# An antibody Fv against a bacterial DUF2019 domain-containing protein

A surface that mixes oily and charged side chains poses a double problem: a binder must cover the nonpolar groups while leaving the polar ones either water or a hydrogen-bond partner. This largely helical site on a bacterial DUF2019 domain-containing protein is such a surface, with phenylalanine, methionine and proline lying among lysines and glutamines. All structures and binding effects described here are computed predictions, not experimental findings.

Target sequence: MTIDEIKIAYRMHATAHGKATMTGDYKAANRSHDELVALVPVMRSFGEAGTAALRELTEDADEAVVCWSATHLLASDEGKALGALEPLARKPGPIGFNAKMVIQQWKKGELPLP

Starting antibody: VH: QVQLVQSGAEVKKPGESVKVSCKASGYTYTNYFIHWVRQAPGQGLEWMGWIIFLYLSAQYNEKFKGRVTITADKSTSTAYMELSSLRSEDTAVYYCARQDYSGLYWGQGTTVTVSS VL: DIQMTQSPSSLSASVGDRVTITCKASQNIDSYLAWYQQKPGKAPKLLISSASTLQSGVPSRFSGSGSGTDFTLTISSLQPEDFATYFCQQDYDFTATFGQGTKVEIK

In silico complex, binder last:
């Protein structure tokens, strides 16, 4: 896969995860979660191009895409990642809750990243 | 709908251990603190700790640290709470509760009676 | 740790009365507070999330208010099925700290 194909797939799965989370479709949410986690080693194999793709994804219009990509960006660019997560964590609902949890676990050193 | 089903009632002697299970169904990976909370007869709710299934990461109330172990098996979607060195004051109903963005959703409770 | 102090610890009231229960947090918890109803022999039931959001299926006579450190649960017209113990719970830092409970008894 090219880096552009990986970004498209990442955005698609993150959007699907956000929709499934909002509707309570746990099977679809868990499937999308697994697909996103599986893309991280592939993106990492592109080195800085993979990191740059994650940075770009943190500026997406879809908050689920922002939350996922910022989470995966934490180890490579903490400042950019937290800058994207902190505004989300102040919002009500499932994405805000997930962002709040990610920030808390990261600051404790307990957030496992793929 | 997430459902939590706990293991059955236990009768124990002082000094023994108890392990309570909590099977979760219908949950998503990204919204799961499973809390353990106990309630002694006529008393309030006392938080014991939680586990995140996704990470298998647990935290404990300092009061119980050293006596409580919270674990989970992702393949069976089951959380466990084990309390060791039981005393009569550990007699309580033990609840698991799923936390999401809206609050806690509780299992049916497991009565643990510690008597000599 | 965040401590939650509930008052009163118990009260007796008649059907139709307005009942008010308060909960105080030891620090600012914004609106991260939930209210639960517990009947004898049953697990607690979530009534109100985020200080004021009524859960589906909960009668409209229940309401919550407050933010910061001071919170209130109100039952506008007490019904026979409302005798129960009520708990507040902070949802701010994921440590699930509860108030000591308020037992509501129907005269």
């Amino acid at each position: 896969m090219t880096i552009d194909e990986i970004k498209i797939a990442y955005r698609m799965h993150a959007t699907a995860h956000g929709k499934a989370t909002m509707t309570g479709d746990y099977k679809a949410a868990n499937r999308s979660h697994d697909e996103l986690v599986a893309l991280v080693p592939v993106m990492r194999s592109f080195g800085e191009a993979g990191t740059a793709a994650l940075r770009e994804l943190t500026e997406d219009a879809d908050e689920a895409v922002v939350c996922w990509s910022a989470t995966h960006l934490l180890a490579s660019d903490e400042g950019k990642a937290l800058g994207a997560l902190e505004p989300l964590a102040r919002k009500p609902g499932p994405i805000g809750f997930n962002a709040k949890m990610v920030i808390q676990q990261w600051k404790k050193g307990e957030l496992p990243l793929p | 709908q997430v459902q939590l089903v706990q293991s059955g009632a236990e009768v124990k002697k002082p000094g023994e251990s108890v392990k309570v299970s909590c099977k979760a169904s219908g949950y998503t990976y990204t919204n799961y603190f499973i809390h353990w909370v106990r309630q002694a007869p006529g008393q309030g709710l006392e938080w014991m700790g939680w586990i995140i299934f996704l990470y298998l990461s647990a935290q404990y109330n300092e009061k119980f640290k050293g006596r409580v172990t919270i674990t989970a098996d992702k393949s069976t979607s089951t959380a466990y709470m084990e309390l060791s060195s039981l005393r009569s004051e550990d007699t309580a109903v033990y609840y698991c509760a799923r936390q999401d963005y809206s609050g806690l959703y509780w299992g049916q409770g497991t009565t643990v009676t510690v008597s000599s | 740790d965040i401590q939650m102090t509930q008052s009163p610890s118990s009260l007796s009231a008649s059907v139709g009365d307005r009942v008010t229960i308060t909960c105080k947090a030891s620090q600012n918890i914004d609106s991260y507070l939930a209210w639960y109803q517990q009947k004898p022999g049953k697990a607690p039931k979530l009534l109100i999330s985020s200080a004021s959001t009524l859960q589906s299926g909960v009668p409209s006579r229940f309401s919550g208010s407050g933010s910061g450190t001071d919170f209130t649960l109100t039952i506008s017209s007490l019904q026979p099925e409302d005798f129960a113990t009520y708990f507040c719970q902070q949802d701010y830092d994921f440590t699930a700290t509860f108030g000591q409970g308020t037992k509501v008894e129907i005269k």

Residues are numbered sequentially along each chain, not by an antibody convention. Each round alters the working design, the best one so far.

Round 1. Heavy-chain Thr28 to Arg is paired with light-chain Tyr32 to Met. The threonine, in CDR-H1, rests on target Tyr26; the tyrosine, in CDR-L1, grazes target Ala89 and Lys100. Predicted affinity decreases sharply relative to the starting design, which stays. The variant cannot be placed reliably, so contacts offer no explanation.

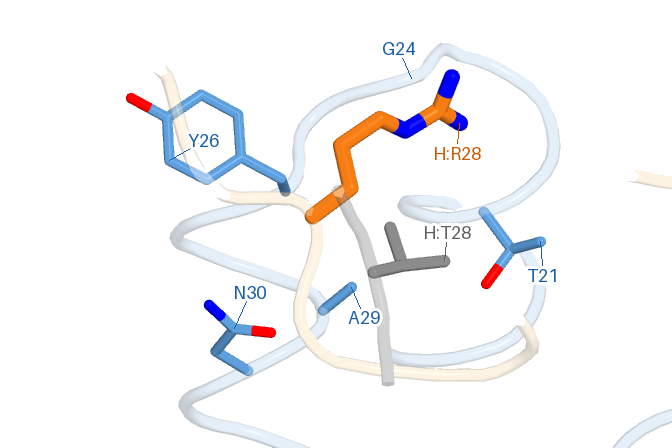
Heavy-chain Thr28 to Arg, with the old side chain gray, the new one orange, and target residues including Tyr26 and Asn30 blue. The close-ups each come from a single predicted structure, whose polar contacts are dashed; some don't hold up in repeat predictions, and the text doesn't count them.

Round 2. Heavy-chain Asn31 to Glu accompanies light-chain Ala96 to Leu. The asparagine brushes target Phe97, and the alanine has no lasting target contact. The pair makes for an essentially unchanged binder in the model and is dropped. The glutamate only skims target Thr21 and Phe97, and the leucine remains unengaged, which may explain the indifference.

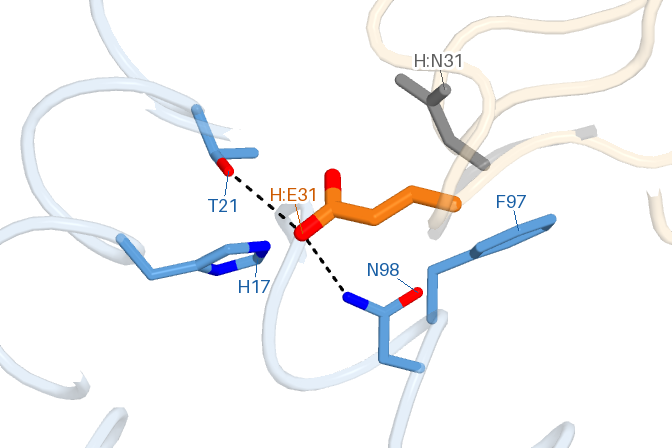
Heavy-chain Asn31 to Glu, with target His17, Thr21, Phe97 and Asn98.

Round 3. Light-chain Phe94 to Gln replaces a CDR-L3 ring lying against target Phe97, Lys100, Met101 and Gln104. The expected effect on affinity is strongly detrimental, and phenylalanine stays. No dependable structure emerges, but a polar amide is probably a poor substitute for a broad nonpolar face.

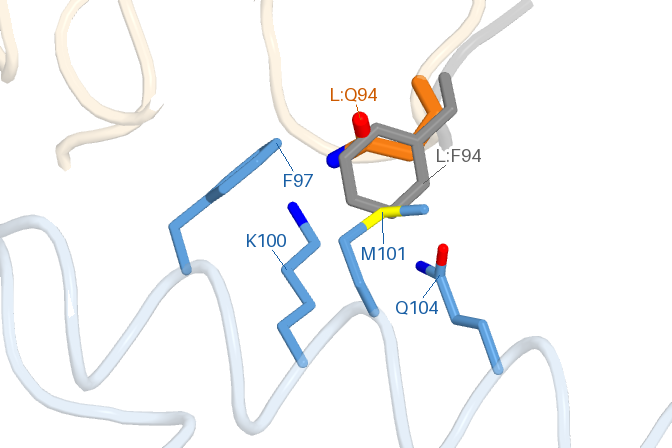
Light-chain Phe94 to Gln, with target Phe97, Lys100, Met101 and Gln104.

Round 4. Heavy-chain Leu104 to Ala shortens a CDR-H3 residue with no persistent target contact. The modelled bond with the target is much weaker than in the working design, so leucine remains. The variant's placement is uncertain, and direct contacts do not explain the loss; the leucine may support the loop's shape.

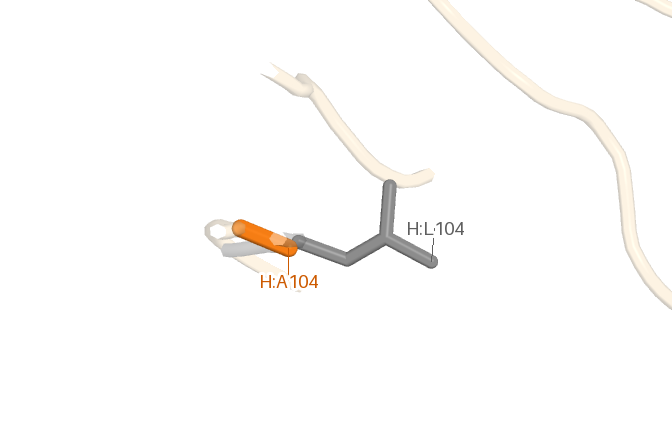
Heavy-chain Leu104 to Ala, with no target residue near enough to draw.

Round 5. Heavy-chain Gln59 to Asn comes with heavy-chain Asp100 to Lys. The glutamine lightly touches target Lys108 and Glu110, as the aspartate does target Phe97. Set against the working design, the variant's predicted binding is judged far worse, and it is discarded. No reliable complex results. Charge reversal near a lysine-bearing helix could be responsible, but neither change is tested alone.

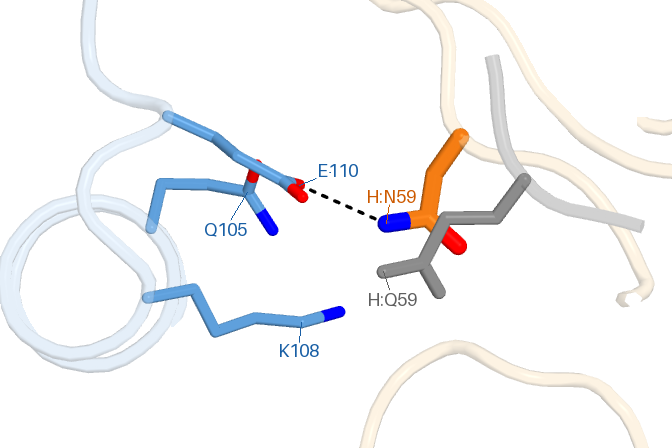
Heavy-chain Gln59 to Asn, with target Gln105, Lys108 and Glu110.

Round 6. Heavy-chain Ile52 to Leu is paired with light-chain Tyr32 to Phe. The isoleucine, in CDR-H2, leans on target Gln105; the tyrosine grazes target Ala89 and Lys100. Predicted affinity increases, and both changes enter the working design. The leucine now meets target Met101, while the phenylalanine lies against target Arg90, Lys91 and Lys100. Shifting a branch point and removing a hydroxyl may each allow closer packing, though their contributions cannot be separated.

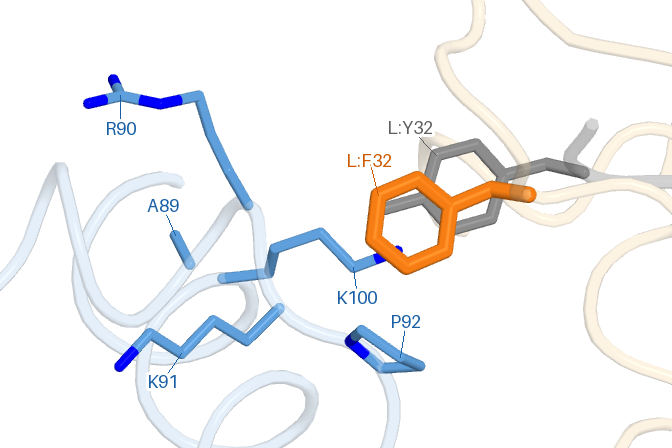
Light-chain Tyr32 to Phe, with target Ala89, Arg90, Lys91 and Lys100.

Round 7. Heavy-chain Asn31 to Pro accompanies heavy-chain Tyr55 to Trp. In the working design, the asparagine hydrogen-bonds to target Asn98, and the tyrosine covers target Leu111 and Pro112. The pair makes for a better predicted binder and is carried forward. Proline contacts target Met101; tryptophan keeps the tyrosine's partners and adds target Met101 and Gln105. Nearby, heavy-chain Trp50 settles on target Gln104, while heavy-chain Ser57 and the backbone of heavy-chain Ala58 hydrogen-bond to target Lys108. Fuller burial of the methionine and a better-seated CDR-H2 are plausible reasons.

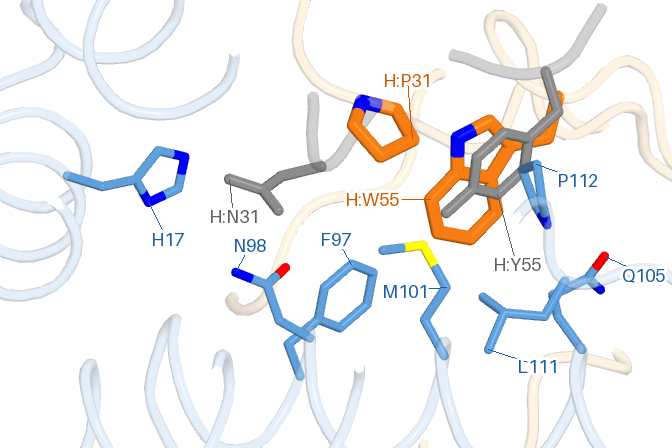
Heavy-chain Tyr55 to Trp and Asn31 to Pro, with target Asn98, Met101, Gln105, Leu111 and Pro112.

Round 8. Heavy-chain Trp55 to Arg replaces the ring spanning target Met101, Gln105, Leu111 and Pro112. The computed effect on affinity is severely detrimental, and tryptophan stays. Arginine retains only target Pro112, and heavy-chain Ser57 and Ala58 lose hydrogen bonds. A flexible, charged side chain seems unable to cover this largely nonpolar patch as an aromatic ring does.

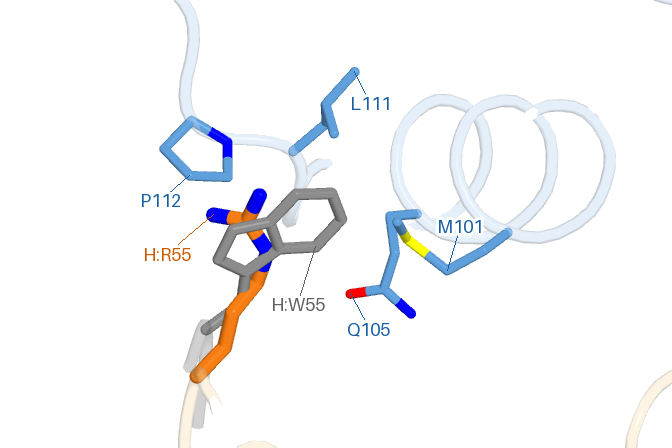
Heavy-chain Trp55 to Arg, with target Met101, Gln105, Leu111 and Pro112.

Round 9. Heavy-chain Ser57 to Val comes with light-chain Phe94 to Tyr. The serine hydrogen-bonds to target Gln105, Lys108 and Glu110; the phenylalanine contacts target Phe97, Lys100, Met101 and Gln104. The modelled association is much weaker than in the working design, and neither change is kept. Tyrosine preserves the ring's contacts and adds hydrogen bonds to target Lys100 and the backbone of target Phe97. Valine merely rests on target Pro112, making the missing serine hydroxyl the likelier, though unproven, cause.

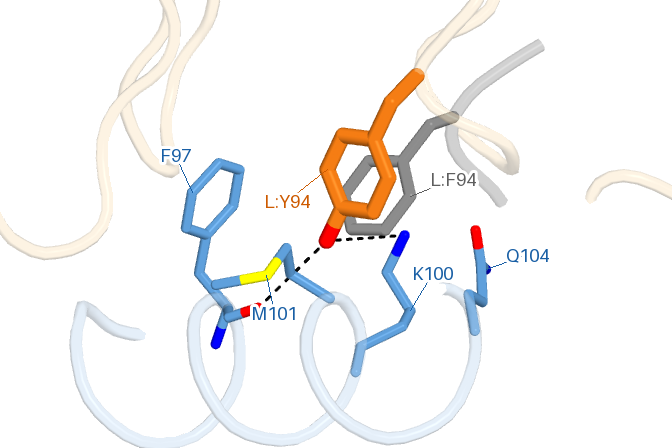
Light-chain Phe94 to Tyr, with target Phe97, Lys100, Met101 and Gln104.

Round 10. Heavy-chain Pro31 to Thr is paired with heavy-chain Leu52 to Gln. Both old residues touch target Met101, and the leucine also reaches target Gln105. Compared with the working design, predicted binding is judged far worse, and the pair is dropped. Threonine makes only glancing contacts and glutamine no stable ones, suggesting that uncovering the methionine is costly.

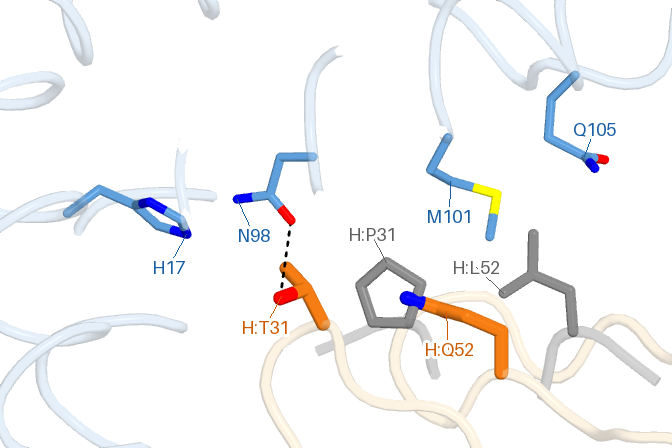
Heavy-chain Pro31 to Thr and Leu52 to Gln, with target His17, Asn98, Met101 and Gln105.

Round 11. Heavy-chain Leu52 to Lys alters the side chain lying against target Met101 and Gln105. Predicted affinity decreases steeply relative to the working design, which keeps leucine. Lysine hydrogen-bonds to target Gln105, and heavy-chain Gln59 to target Glu110. However, the methionine contact disappears, and heavy-chain Trp50, Trp55 and Ser57 lose interactions. The new polar bonds apparently cannot repay the disrupted packing.

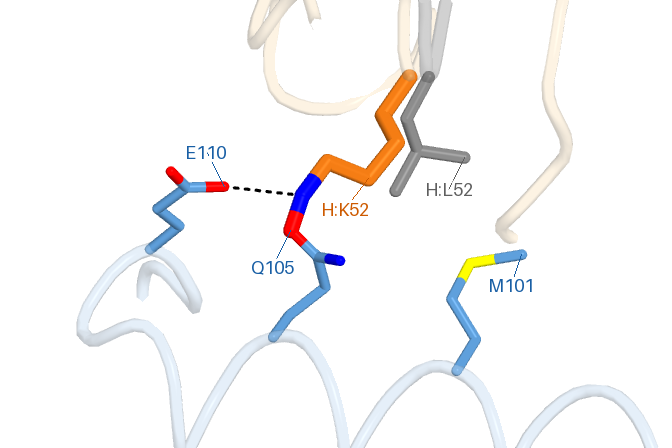
Heavy-chain Leu52 to Lys, with target Met101, Gln105 and Glu110.

Round 12. Heavy-chain Trp50 to Tyr exchanges the CDR-H2 ring resting on target Gln104. The change makes for a better binder in the model and is adopted. Tyrosine hydrogen-bonds to target Gln104 and Lys108, while the backbone of heavy-chain Ala58 releases that lysine. A hydroxyl able both to donate and to accept probably suits these polar partners better than an indole.

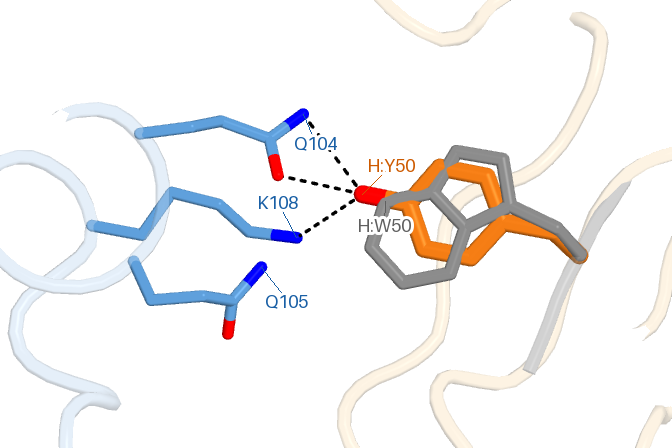
Heavy-chain Trp50 to Tyr, with target Gln104, Gln105 and Lys108.

Round 13. Heavy-chain Tyr101 to Trp accompanies light-chain Asp91 to Gln. The tyrosine, in CDR-H3, covers target Gly93, Pro94 and Phe97; the aspartate's backbone hydrogen-bonds to target Lys100. No appreciable effect on affinity is expected, and the working design stands. Tryptophan adds target Thr21, and light-chain Phe32 picks up target Lys100. The original ring contacts and backbone bond survive, perhaps explaining why little changes.

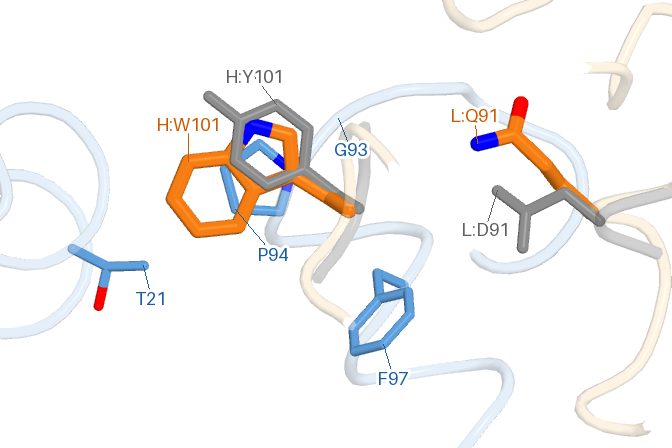
Heavy-chain Tyr101 to Trp and light-chain Asp91 to Gln, with target Thr21, Gly93, Pro94 and Phe97.

Round 14. Heavy-chain Ser57 to Arg comes with light-chain Phe32 to Ser. The old serine bonds to target Gln105, Lys108 and Glu110; the phenylalanine lies along target Arg90 and Lys91. The computed hold on the target is far weaker than in the working design, and both changes are discarded. Arginine bonds only to the backbone of target Glu110, and the new serine just brushes target Lys100. Heavy-chain Tyr50 loses its hydrogen bonds, and light-chain Asp30 its salt bridge to target Arg90, so either change could contribute.

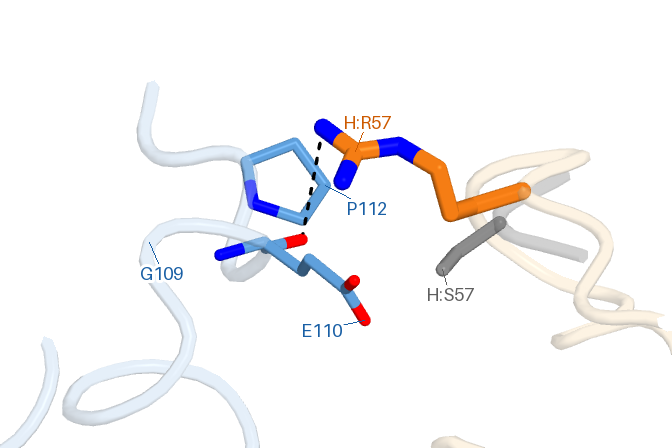
Heavy-chain Ser57 to Arg, with the old binder laid onto the new pose beside target Gly109, Glu110 and Pro112.

Round 15. Heavy-chain Leu52 to Asp is paired with heavy-chain Tyr101 to His. The leucine contacts target Met101 and Gln105, the tyrosine target Gly93, Pro94 and Phe97. Weighed against the working design, predicted binding is judged much worse, and neither change is retained. Histidine keeps the tyrosine's partners, whereas aspartate scarcely reaches the leucine's. A short, charged group beside methionine is therefore the likelier cause.

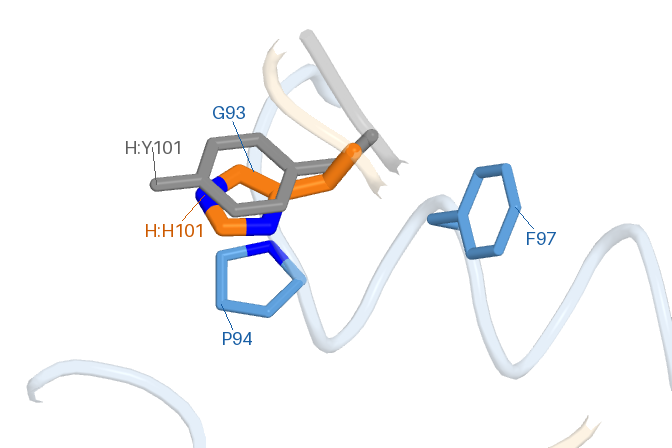
Heavy-chain Tyr101 to His, with target Gly93, Pro94 and Phe97.

The best design is that of round 12, predicted to bind far better than the start through a confidently modelled interface. It carries heavy-chain Asn31 to Pro, Trp50 to Tyr, Ile52 to Leu and Tyr55 to Trp, plus light-chain Tyr32 to Phe.

Final antibody: VH: QVQLVQSGAEVKKPGESVKVSCKASGYTYTPYFIHWVRQAPGQGLEWMGYILFLWLSAQYNEKFKGRVTITADKSTSTAYMELSSLRSEDTAVYYCARQDYSGLYWGQGTTVTVSS VL: DIQMTQSPSSLSASVGDRVTITCKASQNIDSFLAWYQQKPGKAPKLLISSASTLQSGVPSRFSGSGSGTDFTLTISSLQPEDFATYFCQQDYDFTATFGQGTKVEIK

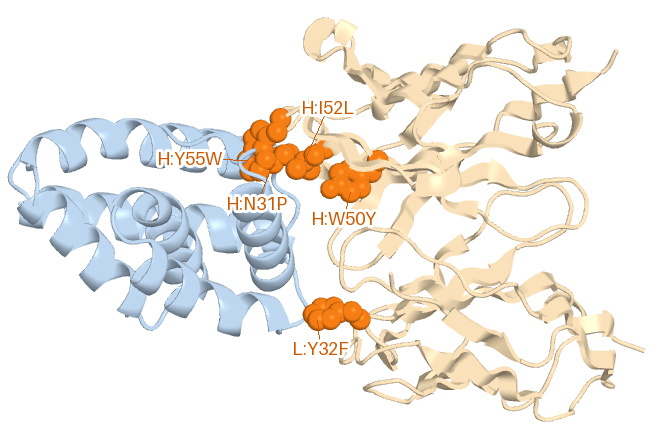
The whole final complex, with the target pale blue, the binder pale orange and side chains that differ from the start as orange spheres.

The predictions favor nonpolar cover over target Phe97 and Met101, with phenylalanine at light-chain 94 and leucine at heavy-chain 52, accompanied by heavy-chain Pro31, Phe33 and an aromatic ring at heavy-chain 101. They also favor a broad ring at heavy-chain 55 against target Leu111 and Pro112 and, less certainly, phenylalanine at light-chain 32. Along the polar stretch from target Gln104 to Glu110, they favor hydroxyls: tyrosine at heavy-chain 50 and, on evidence from paired changes only, serine at heavy-chain 57. They disfavor polar or charged replacements at heavy-chain 52, removing the rings at heavy-chain 55 or light-chain 94, and trimming heavy-chain Leu104, even though it makes no steady contact with the target.